# Fitting a minibinder to the helix and strand of GspG

The starting design was a 78-residue minibinder that laid a beta sheet against GspG, the major pseudopilin of the type II secretion system in Gammaproteobacteria. All structures and outcomes here were computed, and none has been tested experimentally.

Target sequence: LASLVVPNLLGSKEKADRQKAISDIVALENALDMYRLDNGRYPTTEQGLEALIQQPANMADSRNYRTGGYIKRLPKDPWGNDYQYLSPGE

Starting binder: DDNIKVKVEEIEGVYYIEFKNKKVRLELFIGPNGVLVLLSSLSNDKPPKTFFVPVSKKTKEEIIRFAKELKKRLEELQ

Backbone model:
């Protein structure tokens, strides 16, 4: 059976939008994990997902930042907006 | 009137949790490395707000357990 959770609640467009969002988030997760491995932590909420594209200006220890960033470009959500990012507190 | 309904399902390694009342729908897609959060208004046609939150495996397990317990308790009230 195709996804019982998604089809039970959603029409075809809503399901496709959520599937795109899941795919985008997997790519962002991979980039965030690489960022954390190099820099010892996830970006802060203030630094945001832009930290995956270019080195944040307010990094305390920037020597491990990967040249070229961690993802080629930031995907937009299915509705054309930037994904919001919320870093967990320490 | 404003009772929250809770749905918890798992498909292909992704847990889906929905909290819904008459005005809002909160959807959590819980994957291996984080949670995708969609917050929708049911009172208008605006698109959902999307949030990504990287969370630990422990925190994800706690979220799932909380949602299942809340669903159970709400069903007991009805």
């Amino acid at each position: 059976l195709a996804s019982l959770v998604v089809p039970n609640l959603l029409g075809s467009k809503e399901k496709a939008d959520r599937q795109k969002a899941i795919s985008d988030i997997v790519a962002l997760e991979n980039a965030l994990d690489m960022y954390r491995l190099d820099n010892g932590r996830y970006p802060t909420t203030e630094q945001g997902l832009e930290a995956l594209i270019q080195q944040p200006a307010n990094m305390a220890d920037s020597r491990n930042y990967r040249t070229g960033g961690y993802i080629k470009r930031l995907p937009k959500d299915p509705w054309g907006n930037d994904y919001q990012y919320l870093s967990p507190g320490e | 009137d404003d009772n929250i309904k809770v749905k918890v399902e798992e498909i292909e390694g992704v847990y889906y949790i929905e909290f819904k009342n008459k005005k809002v729908r909160l959807e959590l897609f819980i994957g291996p490395n984080g949670v995708l959060v969609l917050l929708s208004s049911l009172s208008n046609d605006k698109p959902p707000k999307t949030f990504f939150v990287p969370v630990s495996k422990k925190t994800k397990e706690e979220i799932i357990r909380f949602a299942k317990e809340l669903k159970k308790r709400l069903e007991e009230l009805q």

The binder's fifth strand paired with a target strand, with T50 and F52 making backbone hydrogen bonds to the target's Q84 and L86. Binder residues F29, L36 and F52 rested on a target helix, among A21, I22, I25 and L32. At one end of the interface, the binder's P47 and P48 met the target's W79. At the other, a binder turn approached the target's E29.

## The turn beside the target's E29

The first mutant combined K to Q at position 5, P to N at position 32 and V to M at position 35. Its predicted binding was a gain over the starting design. None of the old residues had held a steady target contact, and Q5 still had none, but N32 made a backbone hydrogen bond to the target's E29 and M35 grazed the target's I25.

Elsewhere, the binder's V14 settled against the target's I22, while the target's R18 lost both a salt bridge to binder E27 and a like-charged neighbor in binder R25. Replacing proline frees a backbone NH, which may have helped the turn, though no swap was tested alone. All three were carried forward in what became the current lead.

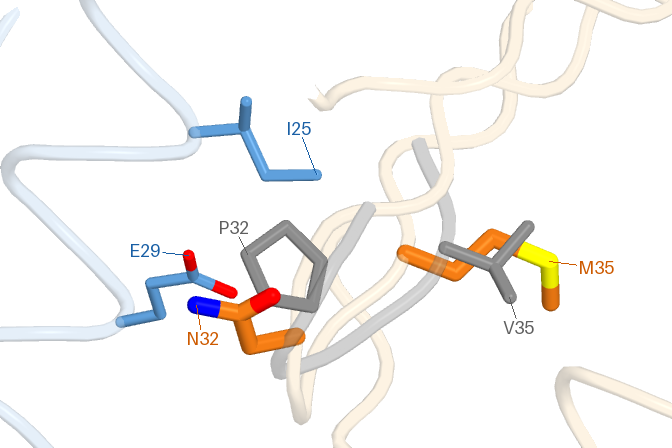
P to N at position 32 and V to M at position 35 near the target's I25 and E29, with old side chains in gray, new ones in orange and target residues in blue. In every panel, a dashed line is a polar contact in that particular model; the description keeps to bonds found in a majority of the models.

## The sheet face and the paired strand

Swapping T to R at position 50 compromised predicted affinity. In the binder's fifth strand, threonine had hydrogen-bonded to the target's D77 and lain against Y83. Arginine formed a salt bridge with D77 and kept the backbone bond to Q84, but it also reached the target's W79, which lost its contact with binder L38. The long side chain may have crowded this corner, offsetting the attractive charge.

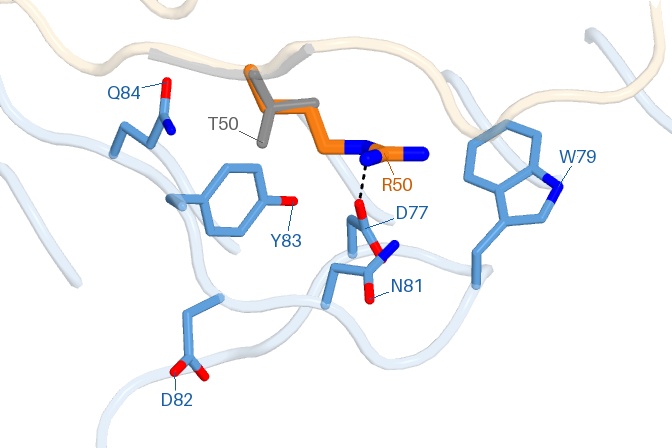
T to R at position 50, with the target's D77, W79, Y83 and Q84.

With L to F at position 36, the modelled bond with the target was weaker than in the current lead. Leucine, in the fourth strand, had nestled against the target's A21 and Y83. The mutant could not be placed reliably, so its contacts are unknown, but a rigid ring may be too large for that space.

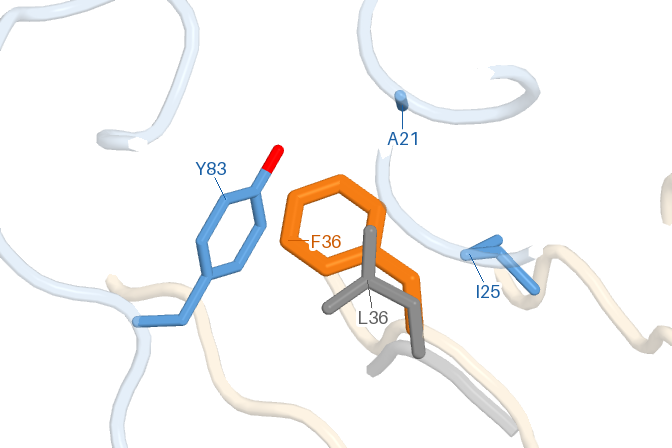
L to F at position 36, with the target's A21, I25 and Y83.

The next mutant carried E to S at position 12, Y to D at position 16 and I to R at position 30. It was predicted to be a far worse binder than the current lead, and its position on the target was uncertain. Binder Y16 had leaned on the target's R18, whereas E12 and I30 had only brushed the target's Q19 and I25. Losing the tyrosine's broad surface could have hurt, as could putting charges into the sheet, but the causes cannot be separated.

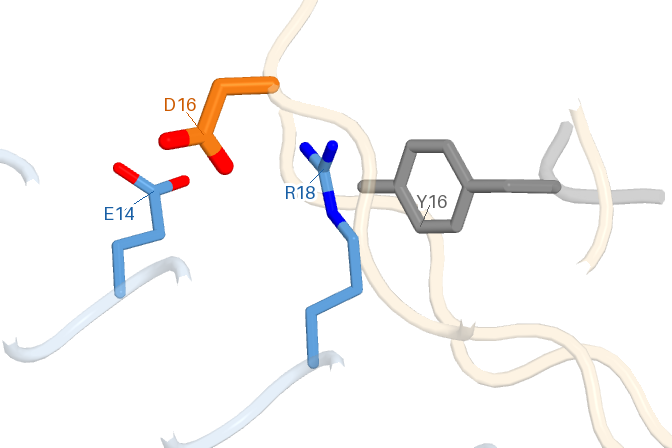
Y to D at position 16, overlaid on the earlier design's pose, with the target's E14 and R18.

For T to Y at position 50, computed binding showed a loss relative to the current lead. No dependable arrangement emerged to compare with threonine's contacts to the target's D77, Y83 and Q84. Tyrosine also offers a hydroxyl, but at the end of a large ring, which again suggested limited room.

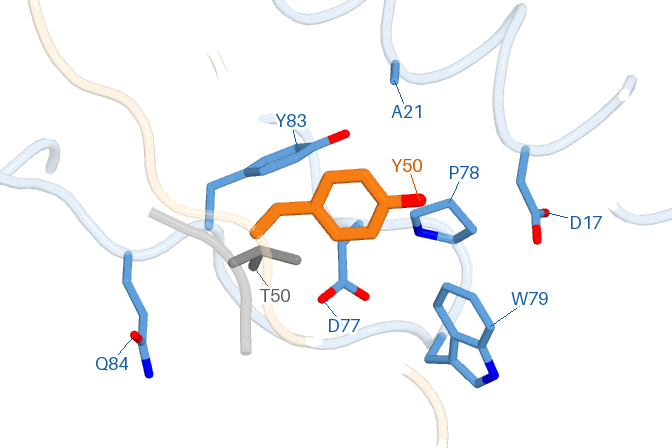
T to Y at position 50, with target residues including D77, W79, Y83 and Q84.

Combining R to K at position 25, T to R at position 50 and P to I at position 54 lowered predicted affinity. Binder K25 formed a salt bridge with the target's E14, which arginine had only skimmed. Binder I54 traded proline's contact with the target's Y42 for one with L32 and added a backbone bond to L86.

However, the binder shifted. Its R50 paired with the target's D77 but lacked the backbone bond to Q84, and binder L36 and L38 came away from the target's A21, Y83 and W79. Having already fared worse alone, R50 was the likeliest cause.

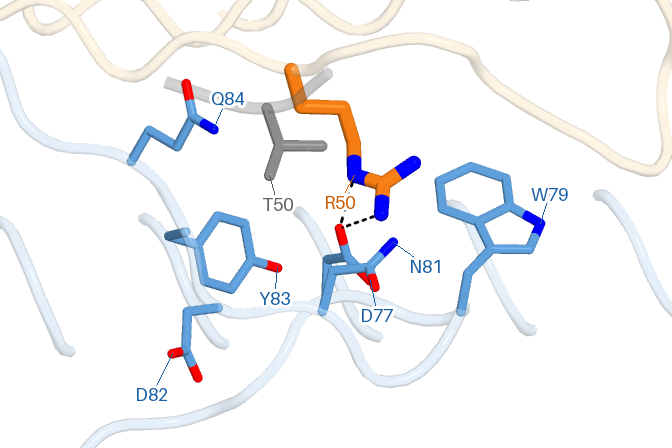
T to R at position 50, with the target's D77, W79, Y83 and Q84.

## The loops and strands along the target helix

With E to H at position 12, the modelled bond was about as strong as in the current lead. This loop glutamate had only just reached the target's Q19, and histidine made no lasting contact. Small rearrangements elsewhere brought no net benefit, as might be expected from a swap on the rim.

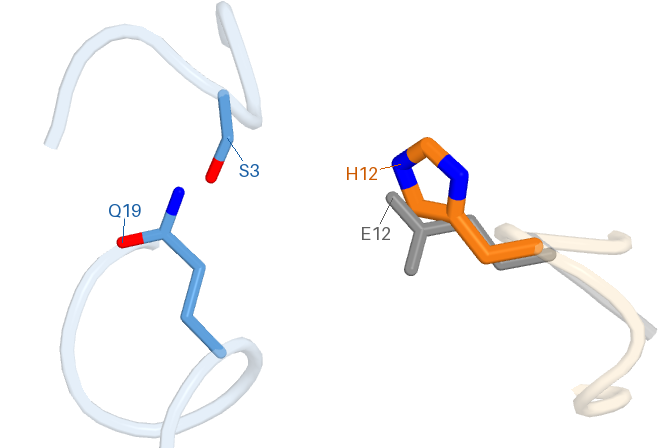
E to H at position 12, with the target's S3 and Q19.

The mutant with N to I at position 33 looked like neither a better nor a worse binder in the prediction. Isoleucine kept the turn's backbone bond to the target's E29 and replaced asparagine's hydrogen bond to the target's D33 with packing against E29, D33 and Y42. Polar and nonpolar contacts seemed to trade evenly here, and the current lead stayed.

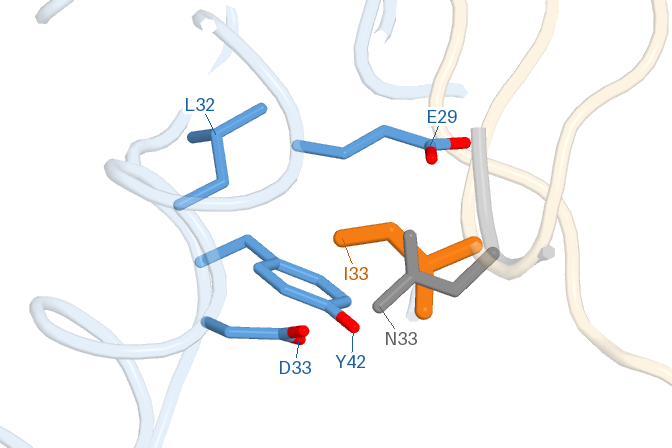
N to I at position 33, with the target's E29, L32, D33 and Y42.

For F to D at position 29 together with G to A at position 31, predicted binding showed a large loss, and the binder found no convincing placement. Binder F29, in the third strand, had covered the target's R18, A21 and I22, while G31 had made only glancing contact with I25 and E29. Putting a small, charged aspartate against a largely nonpolar patch was the more plausible problem, although neither swap was isolated.

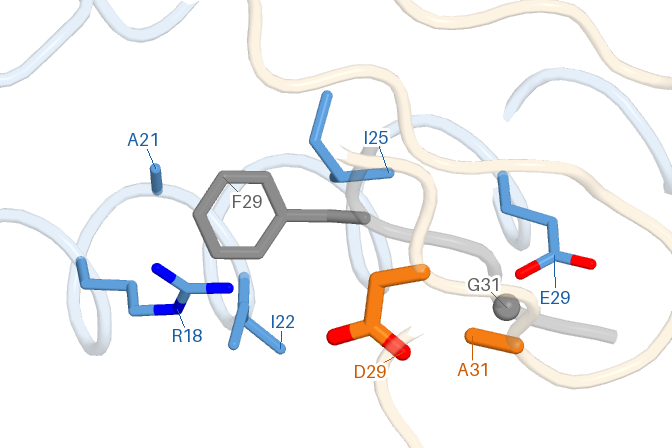
F to D at position 29 and G to A at position 31, with the target's R18, A21, I22, I25 and E29.

Pairing L to F at position 36 with P to Y at position 48 reduced computed affinity. The old leucine had touched the target's A21 and Y83, and the loop proline had rested on W79. The new contacts could not be established. Since F36 had already done worse alone, this said little about the tyrosine.

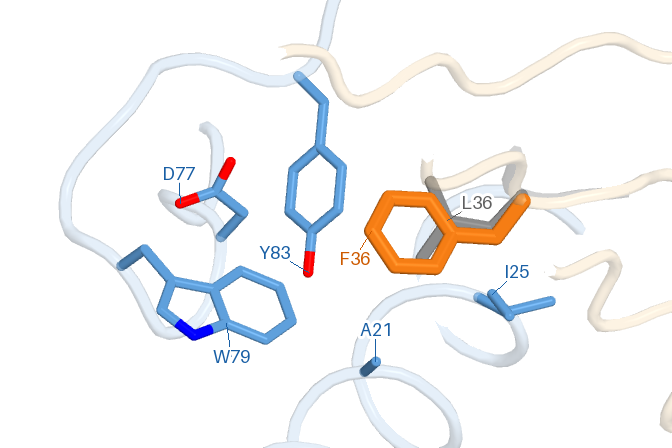
L to F at position 36, with the target's A21, I25, D77, W79 and Y83.

With K to R at position 7 and I to Y at position 30, the predicted hold on the target matched that of the current lead. Binder K7 had sat close to the target's similarly charged R18, and I30 had brushed the target's I25. Neither replacement engaged the target consistently, suggesting that these positions contributed little directly.

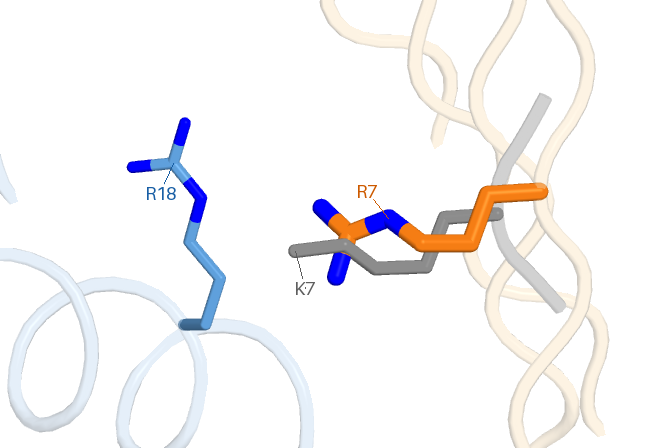
K to R at position 7, with the target's R18.

A mutant with F to V at position 29, P to F at position 48 and F to W at position 51 looked like a worse binder in the model. Each position lost contact. Binder V29 kept the target's I22 but not R18 or A21, F48 left the target's W79, and W51 kept the target's Q84 but not L86. Valine was probably too short to span the helix patch, though any of these losses could have mattered.

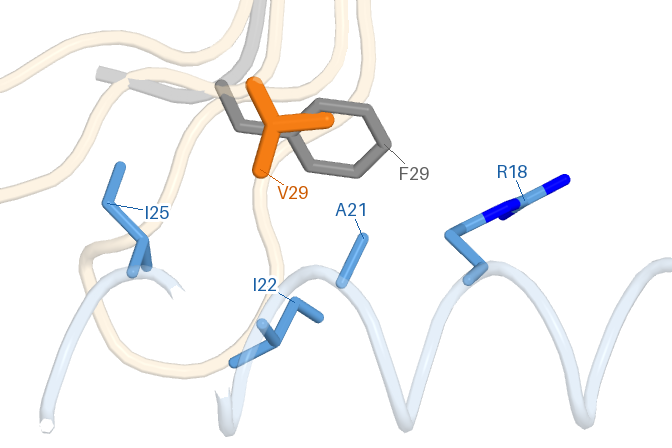
F to V at position 29, with the target's R18, A21, I22 and I25.

For L to Y at position 36 with P to R at position 54, modelled binding fell below that of the current lead. Binder Y36 added the target's I25 to leucine's contacts. Binder R54 hydrogen-bonded to the target's S87 and the L86 backbone, but gave up proline's packing on Y85 and P88. Meanwhile, binder T50 lost the target's Y83 and its backbone bond to Q84. The ring at 36 may have pried the paired strands apart, although the arginine could share the blame.

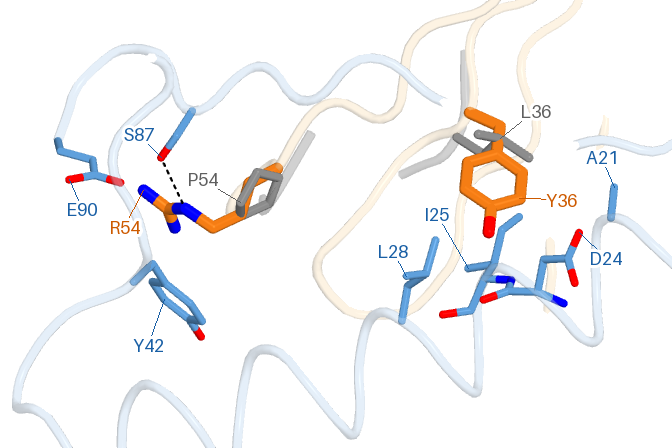
L to Y at position 36 and P to R at position 54, with target residues including A21, I25, Y42 and S87.

## Around the target's E29, D77 and Y42

Swapping G to K at position 31 and G to H at position 34 boosted predicted affinity. These glycines flanked the binder's turn, with no side chains to offer. K31 lay along the target's I25 and V26 and formed a salt bridge with E29. H34 kept the backbone bond to the target's E29, added another hydrogen bond to it, and packed against L32 and Y42.

Binder V14 and F52 lost some packing, but filling empty space with partners suited to an acidic residue apparently outweighed that. Both swaps joined the current lead, their separate contributions unknown.

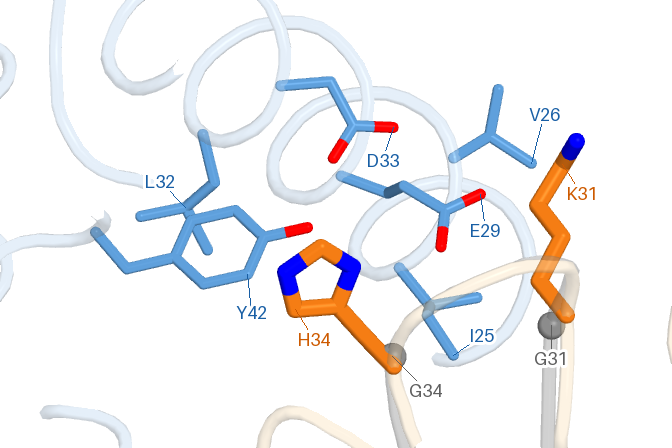
G to K at position 31 and G to H at position 34, with the target's I25, V26, E29, L32 and Y42.

With T to S at position 50, the computed bond with the target was stronger than in the current lead. Serine kept the hydrogen bond to the target's D77, the packing on Y83 and the backbone bond to Q84, dropping only a contact with W79. No new contact explained the gain, but losing a methyl group may have eased a tight fit, consistent with the arginine and tyrosine results. Serine was carried forward.

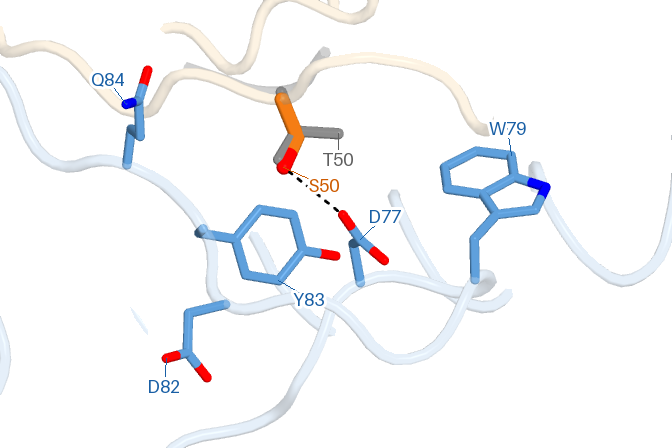
T to S at position 50, with the target's D77, W79, Y83 and Q84.

The mutant with F to Y at position 29 and N to S at position 33 was predicted to bind neither better nor worse than the current lead. Binder Y29 covered the target's R18, A21 and I22 just as phenylalanine had. Binder S33 added hydrogen bonds to the target's E29 and Y42, while binder H34 turned from E29 toward Y85. The turn seemed mostly to have exchanged partners, and neither swap was kept.

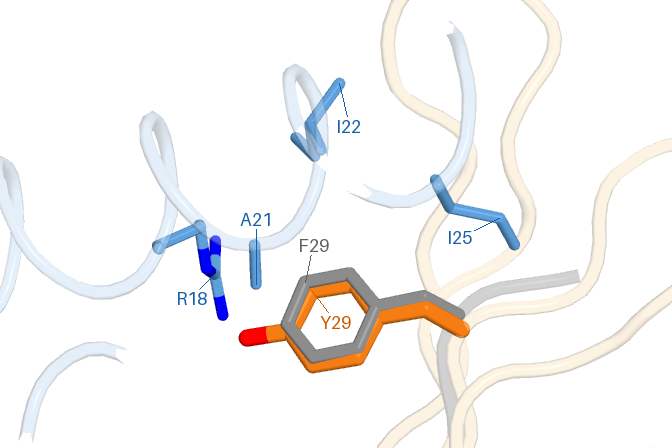
F to Y at position 29, with the target's R18, A21, I22 and I25.

For P to I at position 54, predicted binding showed a gain over the current lead. Isoleucine preserved proline's contacts with the target's Y42 and S87, and added packing on Y85 and a backbone hydrogen bond to L86. Proline has no backbone NH to donate, whereas isoleucine has one and favors strands, so the swap probably extended the pairing. The turn's contacts with the target's E29 also rearranged. This swap had earlier appeared alongside R50, which may have masked its benefit, and now it entered the current lead.

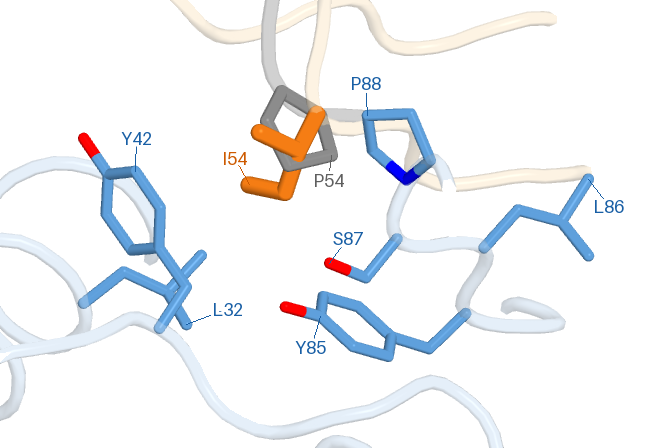
P to I at position 54, with the target's Y42, Y85, L86 and S87.

Combining L to I at position 36 with N to T at position 44 raised modelled affinity, and both swaps were kept. Binder I36 retained leucine's contacts with the target's D24, I25 and Y83 but let go of A21, and binder V14 regained the target's I22. Neither residue at loop position 44 held onto the target. Isoleucine's preference for strands may have helped, but the contacts do not clearly explain the gain or assign it to either swap.

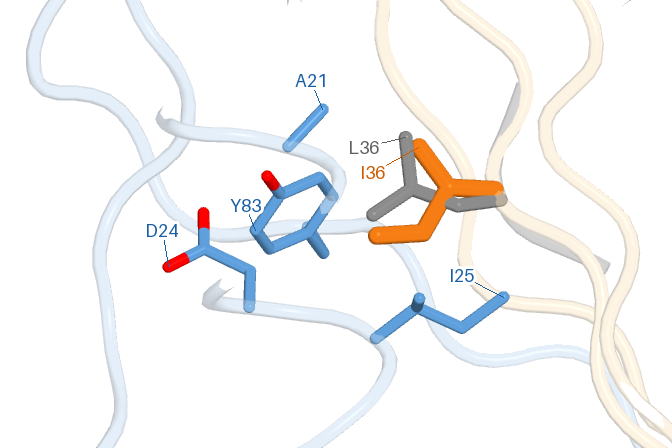
L to I at position 36, with the target's A21, D24, I25 and Y83.

## What GspG wants from a binder

That mutant was the best design overall, with a confidently modelled interface and far better predicted binding than the start.

Final binder: DDNIQVKVEEIEGVYYIEFKNKKVRLELFIKNNHMIVLLSSLSTDKPPKSFFVIVSKKTKEEIIRFAKELKKRLEELQ

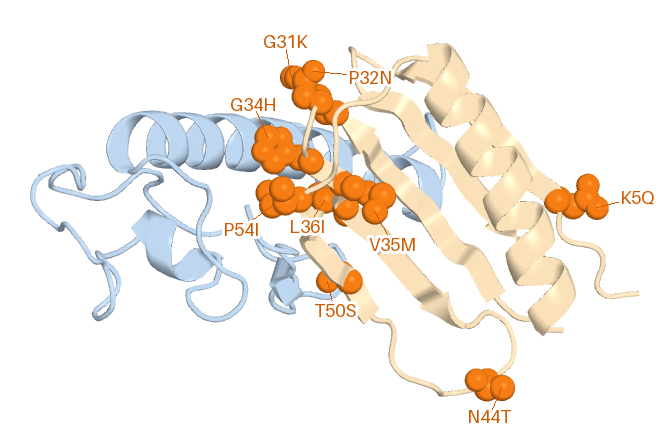
The final complex, with the target in pale blue, the binder in pale orange and side chains that differ from the start as orange spheres.

The predictions favor a binder strand that pairs with the target's Q84 to L86 through positions 50, 52 and 54. They favor a small hydroxyl side chain at 50, facing the target's D77, and a branched nonpolar residue with a free backbone NH at 54. Between them, binder F52 packed on the target's I25, L28, L32 and Y85, though it was never varied.

Against the helix, the predictions favor an aromatic ring at binder position 29 and a compact aliphatic side chain at 36. Around the target's E29, they favor a positive charge and hydrogen-bonding partners, supplied here by binder K31, N32 and H34. Binder position 33 tolerated quite different side chains.

The predictions argue against bulk at binder position 50, rings at 36 and, less directly, small or acidic residues at 29. Several mutants added a salt bridge or hydrogen bond and were still predicted to bind worse, so new contacts seem most useful when the strand pairing and nearby packing stay intact.